The surface that the binder covered was mostly helical, with acidic side chains set around a small hydrophobic patch and a few strand and loop residues along its edge. It belonged to a zinc finger CGNR domain-containing protein from Pseudomonadota, and the binder was a nanobody (VHH).

Target sequence, possibly one domain of the protein: MKTNTLDDLALVGDNDALNMINTVVKIDGNLIDRWSSTEQLIYWLNKVAGIIVPDDLHSSSALLEKAKELREITRVLIQQKKEGHSLDIEPLNAFLHKASRWLNLEYDANQSLIVTHHYAKHSPEQVLAPLAEATAKLIAQEDFSLVKHCEHKDCVLWFYDKTKAHKRRWCSMKVCGNRHKVMKFRKKQATL

Starting nanobody: DVQLVESGGGSVQAGGSLRLSCAASGKTSSIKLMGWFRQAPGKEREGVAAGYRYSDFTYYADSVKGRFTVSLDNAENTVYLQMNSLKPEDTALYYCAASPSYPYNPLDPSKYNYWGQGTQVTVSS

Here is the predicted structure of the unmutated complex.
């Protein structure tokens, strides 16, 4: 399972918070972290989350540390809510409290007044604020019956089931759906 | 205030198995992460395995992957370490630890606030 499979899995969550926790995948019984370096995290933030990291944070080990922390906070919250446990919301709120957003009154290109939203990006937590907010929205506002774990026993991925029938079983038909249908390598080895 | 009590240590021949357990008591609702650490004579304490409460994700040192399994019983506030295929290099004092936080590296001993007294594991050739 190579680079193509990991690229195929980058967006299967269909939700920013789920795509974030899906940056850890299980391949051949081993957990592989796509955030293997600050550089890989910055690439993912840009290409998957649409977050541009300021240049002065590109060498920051603190950014990687905080991103992984937020990822674990998010993973635990999703599992707690899915299993009907009390939610441990304080770690996420501590993260959210460090976000800094403000409003500007500005003229647009047509000389009309608009209100614009701006985000500070002076710290790791501020750069990650859109992901922390996506987690809060997922937990508070989404139909959690549609937040699903992939049914393949060796898969750790989550997704938001946007299908009309709400009967999606796999993170990806190409990967885990196919693994289910051709679970034959173990059976064929045992019968040969 | 959290107290941790380990049990299950002992002596075993190489290739053997042991199961450690650690029960937490006190203000256990504050615990988010539980883990196992070990310290061999003349070496620094190192992370072995850890798990977050209410999470199916577990973390292992490279030296024990595939041989050791950590599991948590959230209802009983107990963490287990199943140690299979033991090697003489696994000989150490094993500590249970707990943290009220979600650290970047769950195998970093500096991120743990509560510690047990340790239980000795000795693996003979």
């Amino acid at each position: 399972m190579k680079t193509n499979t990991l690229d195929d899995l980058a967006l299967v969550g269909d939700n920013d918070a789920l795509n974030m926790i899906n940056t850890v995948v299980k391949i051949d019984g081993n957990l592989i972290d796509r955030w293997s370096s600050t550089e890989q995290l910055i690439y993912w933030l840009n290409k998957v989350a649409g977050i541009i990291v300021p240049d002065d944070l590109h060498s920051s080990s603190a950014l990687l540390e905080k991103a992984k922390e937020l990822r674990e906070i998010t993973r635990v919250l999703i599992q707690q809510k899915k299993e009907g446990h009390s939610l441990d919301i304080e770690p996420l709120n501590a993260f959210l409290h460090k976000a800094s957003r403000w409003l500007n009154l500005e003229y647009d290109a047509n000389q009309s007044l608009i209100v614009t939203h701006h985000y500070a990006k002076h710290s790791p937590e501020q750069v990650l604020a859109p992901l922390a907010e996506a987690t809060a929205k997922l937990i508070a506002q989404e139909d959690f019956s549609l937040v699903k774990h992939c049914e393949h026993k060796d898969c750790v991925l989550w997704f938001y089931d946007k299908t009309k029938a709400h009967k999606r079983r796999w993170c990806s038909m190409k990967v885990c759906g196919n693994r289910h249908k051709v679970m034959k390598f173990r059976k064929k080895q045992a019968t040969l | 205030d959290v107290q941790l009590v380990e049990s299950g240590g002992g002596s075993v021949q190489a290739g053997g198995s042991l199961r450690l357990s650690c029960a937490a008591s006190g203000k256990t609702s504050s615990i988010k992460l539980m883990g196992w650490f070990r310290q061999a004579p003349g070496k620094e304490r190192e992370g072995v395995a850890a798990g977050y409460r209410y999470s199916d994700f577990t973390y292992y040192a490279d030296s024990v992957k595939g041989r050791f399994t950590v599991s948590l019983d959230n209802a009983e506030n107990t963490v287990y370490l199943q140690m299979n295929s033991l090697k003489p290099e696994d000989t150490a004092l094993y500590y249970c630890a707990a943290s009220p936080s979600y650290p970047y590296n769950p195998l970093d001993p500096s991120k743990y606030n509560y510690w047990g007294q340790g239980t000795q594991v000795t693996v003979s050739s």

Residues were numbered sequentially along each chain, without an antibody numbering scheme. Nothing was measured in a lab: every structure and every effect came from a computer prediction. Each variant was built from, and compared with, the best design so far, called the parent sequence.

The first variant carried Y52F, D56I and F57V in CDR2. Binder Y52 had rested against target E72, D56 had made a backbone hydrogen bond with target Q79, and F57 had touched target V24, L31, R75 and V156. The variant ranked better and became the parent sequence. F52 stayed on E72, I56 reached target H149 and V156, and V57 kept the old partners except V24. Elsewhere, binder Y102 gained contact with E72, while binder S55 lost its hydrogen bond to Q79. Placing a hydrophobic side chain beside V156 may have outweighed the lost bonds, though no swap was tested alone.

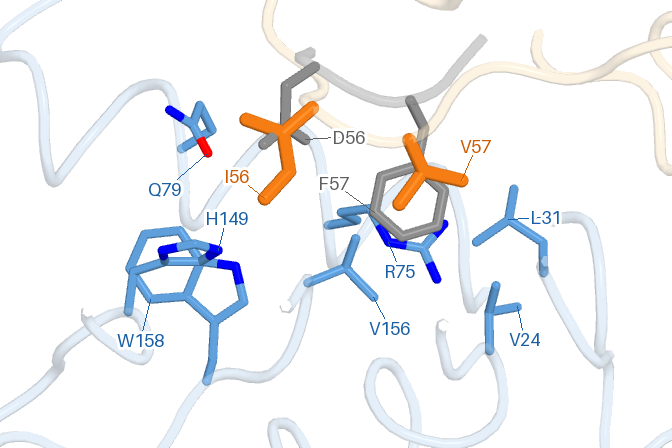
F57V and D56I near target L31, R75, H149 and V156, with old side chains in gray, new ones in orange and target residues in blue. Here and below, any dashes link polar atoms that lie close in one sampled model; only those that persist from model to model count as bonds in the text.

Next came S55K, Y102I and Y104R. Binder S55 had only grazed target E72, R75 and V76. In CDR3, Y102 had lain across target E72, I73, V76 and P91 and hydrogen-bonded to D88, while Y104 had leaned on target E65 and K68. This combination ranked far worse, and the nanobody could not be placed reliably. One plausible cost was that isoleucine lacked both tyrosine's broad ring and its hydroxyl.

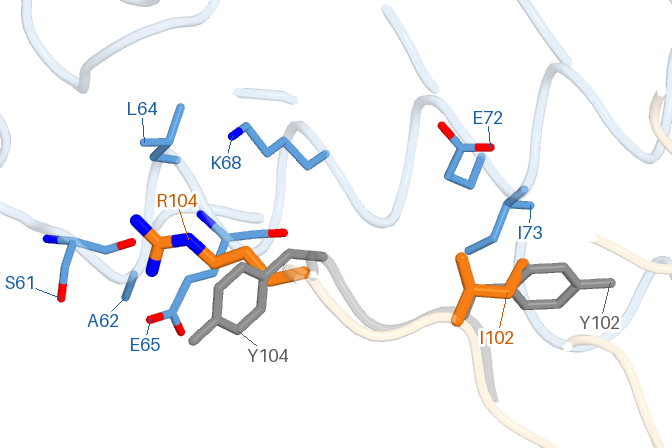
Y102I and Y104R laid onto the parent's pose, near target E65, K68, E72 and I73.

R53P, V57G and Y104D were tried together. Binder R53 had brushed target V76, V57 had touched target L31, R75 and V156, and Y104 had met target E65 and K68. The swaps were predicted to be very harmful, leaving no trustworthy model of the complex. Proline restricts a backbone and glycine loosens it, so CDR2 may have changed shape.

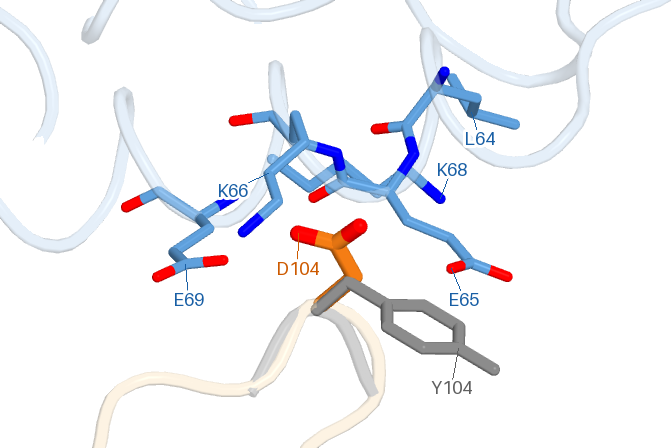
Y104D laid onto the parent's pose, beside target E65, K68 and E69.

Another variant paired K32R in CDR1 with P100S in CDR3. Binder K32 had formed a salt bridge with target D88, whereas P100 had made no lasting contact. The pair was expected to help and was carried forward. R32 kept the salt bridge and also lay against target P91, while S100 still had no steady partner. Arginine's broad, flat tip may have served both target residues at once, although removing the proline could also have relaxed CDR3.

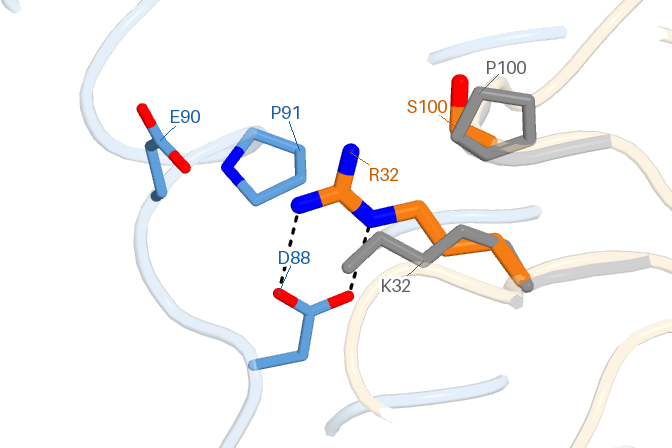
K32R and P100S, shown with target D88, E90 and P91.

S55F and Y104W enlarged two side chains. Binder S55 had been just within reach of target E72, R75 and V76, and Y104 had rested on target E65 and K68. The variant ranked far worse. With no dependable binding arrangement to inspect, crowding against the helix was only a possible explanation.

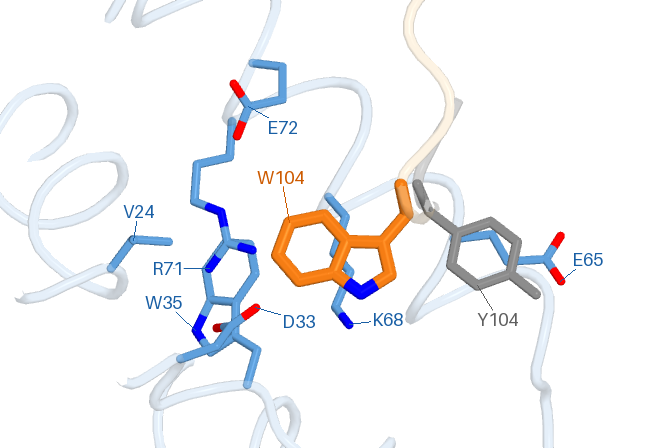
Y104W laid onto the parent's pose, near target E65, K68, R71 and E72.

Y54Q and I56W followed. Binder Y54 had sat against target Q80 and H85, and I56 against target H149 and V156. These swaps were expected to hurt. Q54 kept both neighbors and added a hydrogen bond to Q80, while W56 turned to target I21, R75, Q79 and W158. The new contacts did not explain the decline, but perhaps they failed to make up for the tyrosine ring or isoleucine's fit.

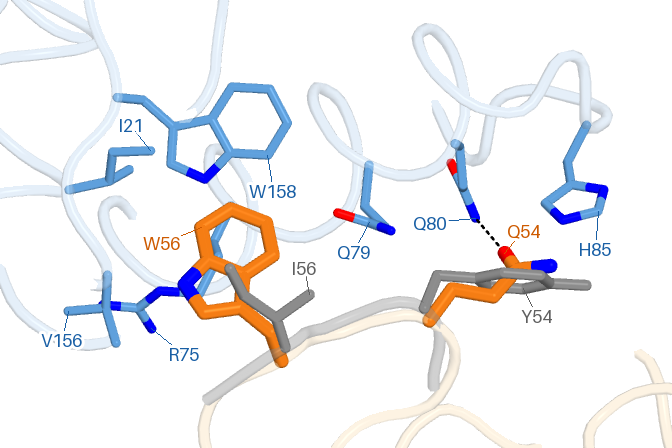
I56W and Y54Q among target I21, R75, Q79, Q80, H85 and W158.

F52Y, Y54S and Y59H changed three aromatic residues of the binder. F52 had touched target E72, Y59 had hydrogen-bonded to it, and Y54 had contacted target Q80 and H85. The set was predicted to be very harmful, and the binder's position became uncertain. Since the starting design had accommodated tyrosine at 52, the other two swaps were the likelier causes.

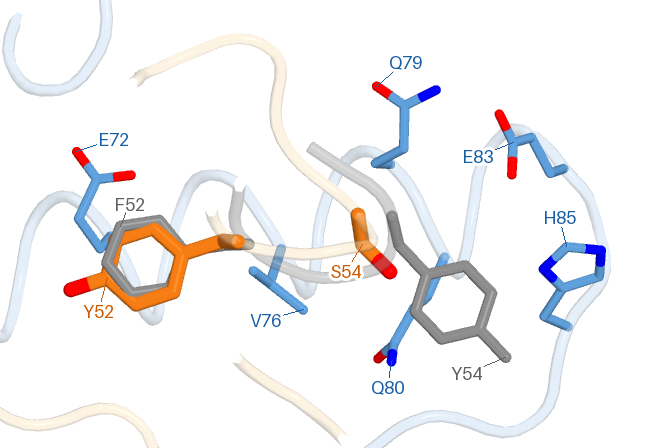
Y54S and F52Y, shown with target E72, V76, Q80 and H85.

Y54F and Y102R were then combined. Binder Y54 had lain beside target Q80 and H85, and Y102 had covered target E72, I73, V76 and P91 while bonding to D88. The result ranked far worse, and no reliable complex emerged. Y54F removed only a hydroxyl, so suspicion fell more on Y102R, whose charge may have suited the hydrophobic patch poorly despite the acids nearby.

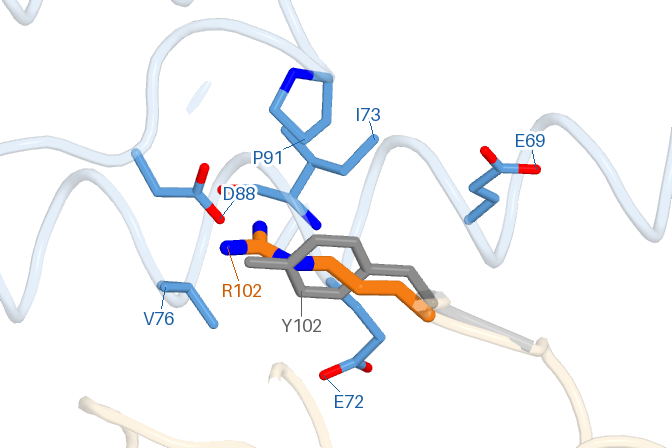
Y102R laid onto the parent's pose, near target E72, I73, V76, D88 and P91.

F52R and Y104R introduced two arginines, replacing binder rings that had touched target E72 and target E65 and K68, respectively. The change was expected to hurt badly. The prediction could not settle on a placement, which suggested that positive charge near target glutamates was no simple substitute for the rings' fit.

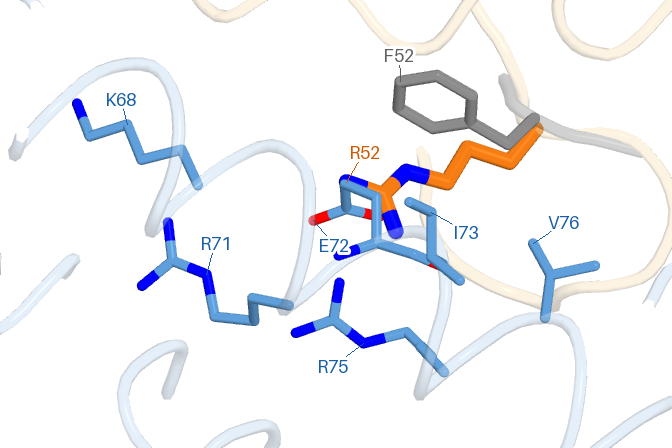
F52R laid onto the parent's pose, near target K68, R71, E72 and R75.

Y104G and N105D altered adjacent CDR3 positions. Binder Y104 had pressed against target E65 and K68, and N105 had lacked a consistent partner. This variant was predicted to be helpful and became the parent sequence. G104 made a backbone hydrogen bond to E65, which D105 only brushed. Losing the side chain may have let the backbone approach the helix, although aspartate could also have influenced the loop.

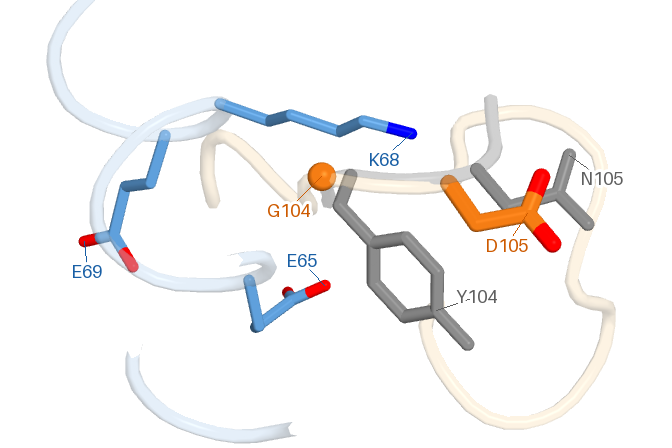
Y104G and N105D beside target E65, K68 and E69.

Back in CDR2, R53K was paired with Y54T. Binder R53 had skimmed target V76, and Y54 had leaned on target Q80 and H85. The pair ranked far worse. K53 now grazed target L31, T54 hydrogen-bonded to target R75, and binder I56 lost contact with target V156. Such different partners suggested that the loop had slipped from its seat.

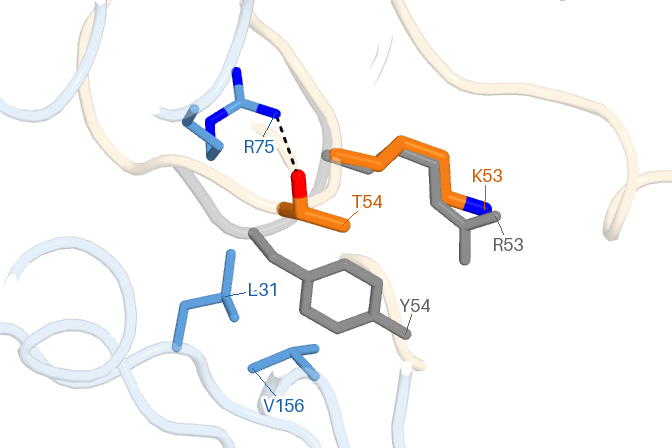
Y54T and R53K near target L31, R75 and V156, with the old binder laid onto the new pose.

G104K and D105R made CDR3 more positive. Binder G104 had formed the backbone hydrogen bond to target E65, and D105 had lightly touched the same residue. The swaps were predicted to be very harmful, and no convincing arrangement was found. Long side chains may have blocked the backbone's approach, or their charge may have been repelled by target K68.

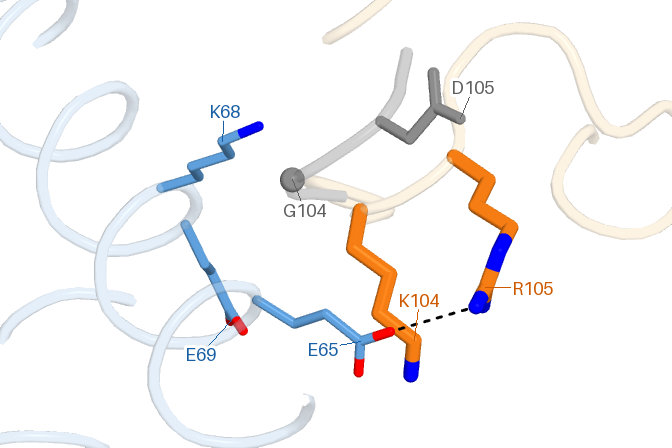
G104K and D105R, shown with target E65, K68 and E69.

Y59W and G104L each replaced a hydrogen-bonding binder residue: Y59 had bonded to target E72, and G104 to target E65. This variant ranked far worse. W59 still touched E72, and L104 lay against target E65 and K68, but both hydrogen bonds were gone. Nonpolar contact was apparently a poor exchange for polar bonds to these glutamates.

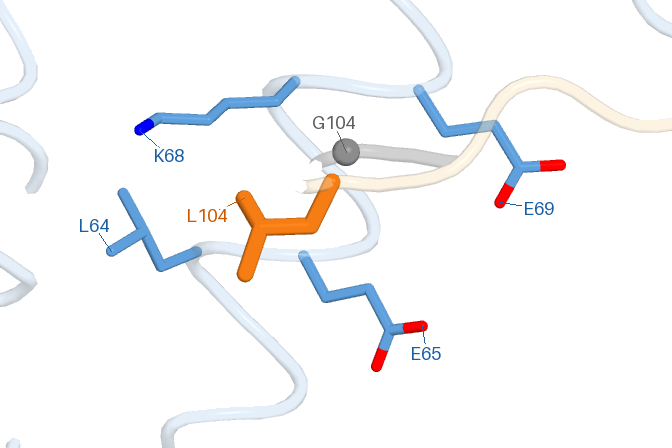
G104L beside target L64, E65, K68 and E69.

R32K and G104Y restored two starting residues while leaving binder S100 and D105 in place. R32 had paired with target D88 and touched P91, and G104 had bonded to target E65. The reversal was expected to hurt. K32 kept the salt bridge without reaching P91, and Y104 traded the backbone bond for its old contacts with target E65 and K68. This implied that R32, G104 or both had contributed to the earlier gains.

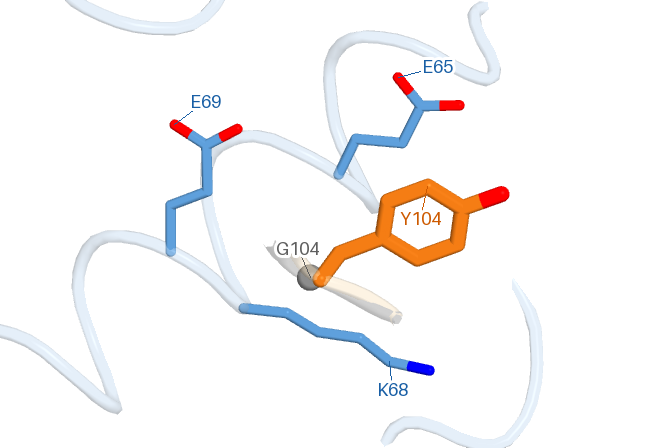
G104Y beside target E65, K68 and E69.

R32H and R53L removed two binder arginines. R32 had held the salt bridge to target D88 and rested on P91, while R53 had made only glancing contact with target V76. The variant was predicted to be very harmful. H32 offered D88 just a hydrogen bond, and L53 still scarcely met V76. The lost salt bridge and P91 contact were plausible costs, though R53 may also have supported its own loop.

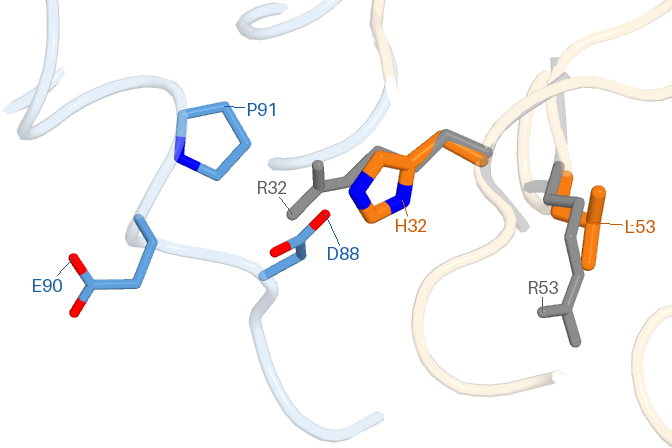
R32H and R53L, shown with target D88, E90 and P91.

Y54R was combined with I56G. Binder Y54 had touched target Q80 and H85, and I56 had nestled against target H149 and V156. These swaps were expected to hurt greatly. R54 contacted target V76 and H85 and hydrogen-bonded to the latter, while G56 had no stable partner. Binder S55 gained a hydrogen bond to target E72 and contact with R75, and binder K111 formed a salt bridge with target E65, but binder Y59 lost its bond to E72. The scattered gains seemingly could not replace the lost hydrophobic packing.

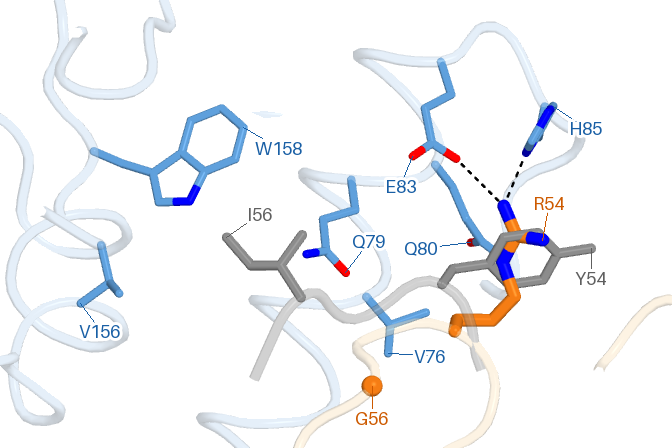
Y54R and I56G among target V76, Q80, H85 and V156.

The best design overall carried K32R, Y52F, D56I, F57V, P100S, Y104G and N105D. It ranked far better than the start, and its interface was predicted with confidence.

Final nanobody: DVQLVESGGGSVQAGGSLRLSCAASGKTSSIRLMGWFRQAPGKEREGVAAGFRYSIVTYYADSVKGRFTVSLDNAENTVYLQMNSLKPEDTALYYCAASSSYPGDPLDPSKYNYWGQGTQVTVSS

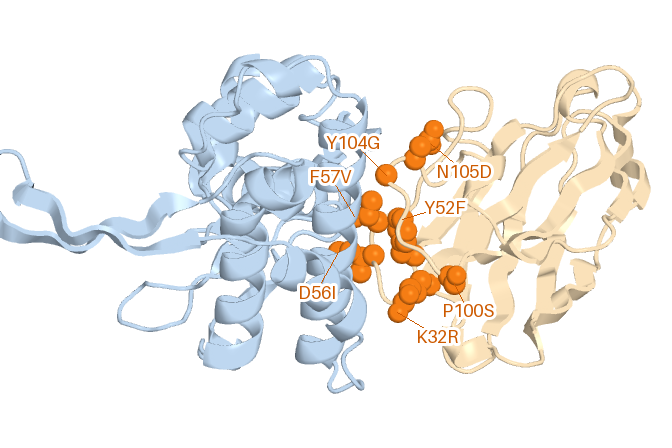
The whole final complex, with the target in pale blue, the binder in pale orange and the side chains that differ from the start as orange spheres.

For this target, the predictions favored a tyrosine at binder position 102, with its ring over target I73, V76 and P91 and a hydrogen bond to D88, joined by an arginine at 32 that paired with the same aspartate. In CDR2 they favored F52 and a hydrogen-bonding Y59 at target E72, Y54 against target Q80 and H85, and compact hydrophobic residues at 56 and 57, facing target H149 and V156 and target R75, respectively. At binder position 104 they preferred glycine, accompanied by D105, with a backbone hydrogen bond to target E65.

Because the swaps came in groups, each of these preferences remained an inference. The predictions disfavored variants that replaced the binder's Y54, Y59 or Y102, altered R53, put glycine at 56 or 57, or added bulk at 55 or 104. They also disfavored every variant that brought new positive charge into CDR2 or CDR3, however acidic the facing helix looked.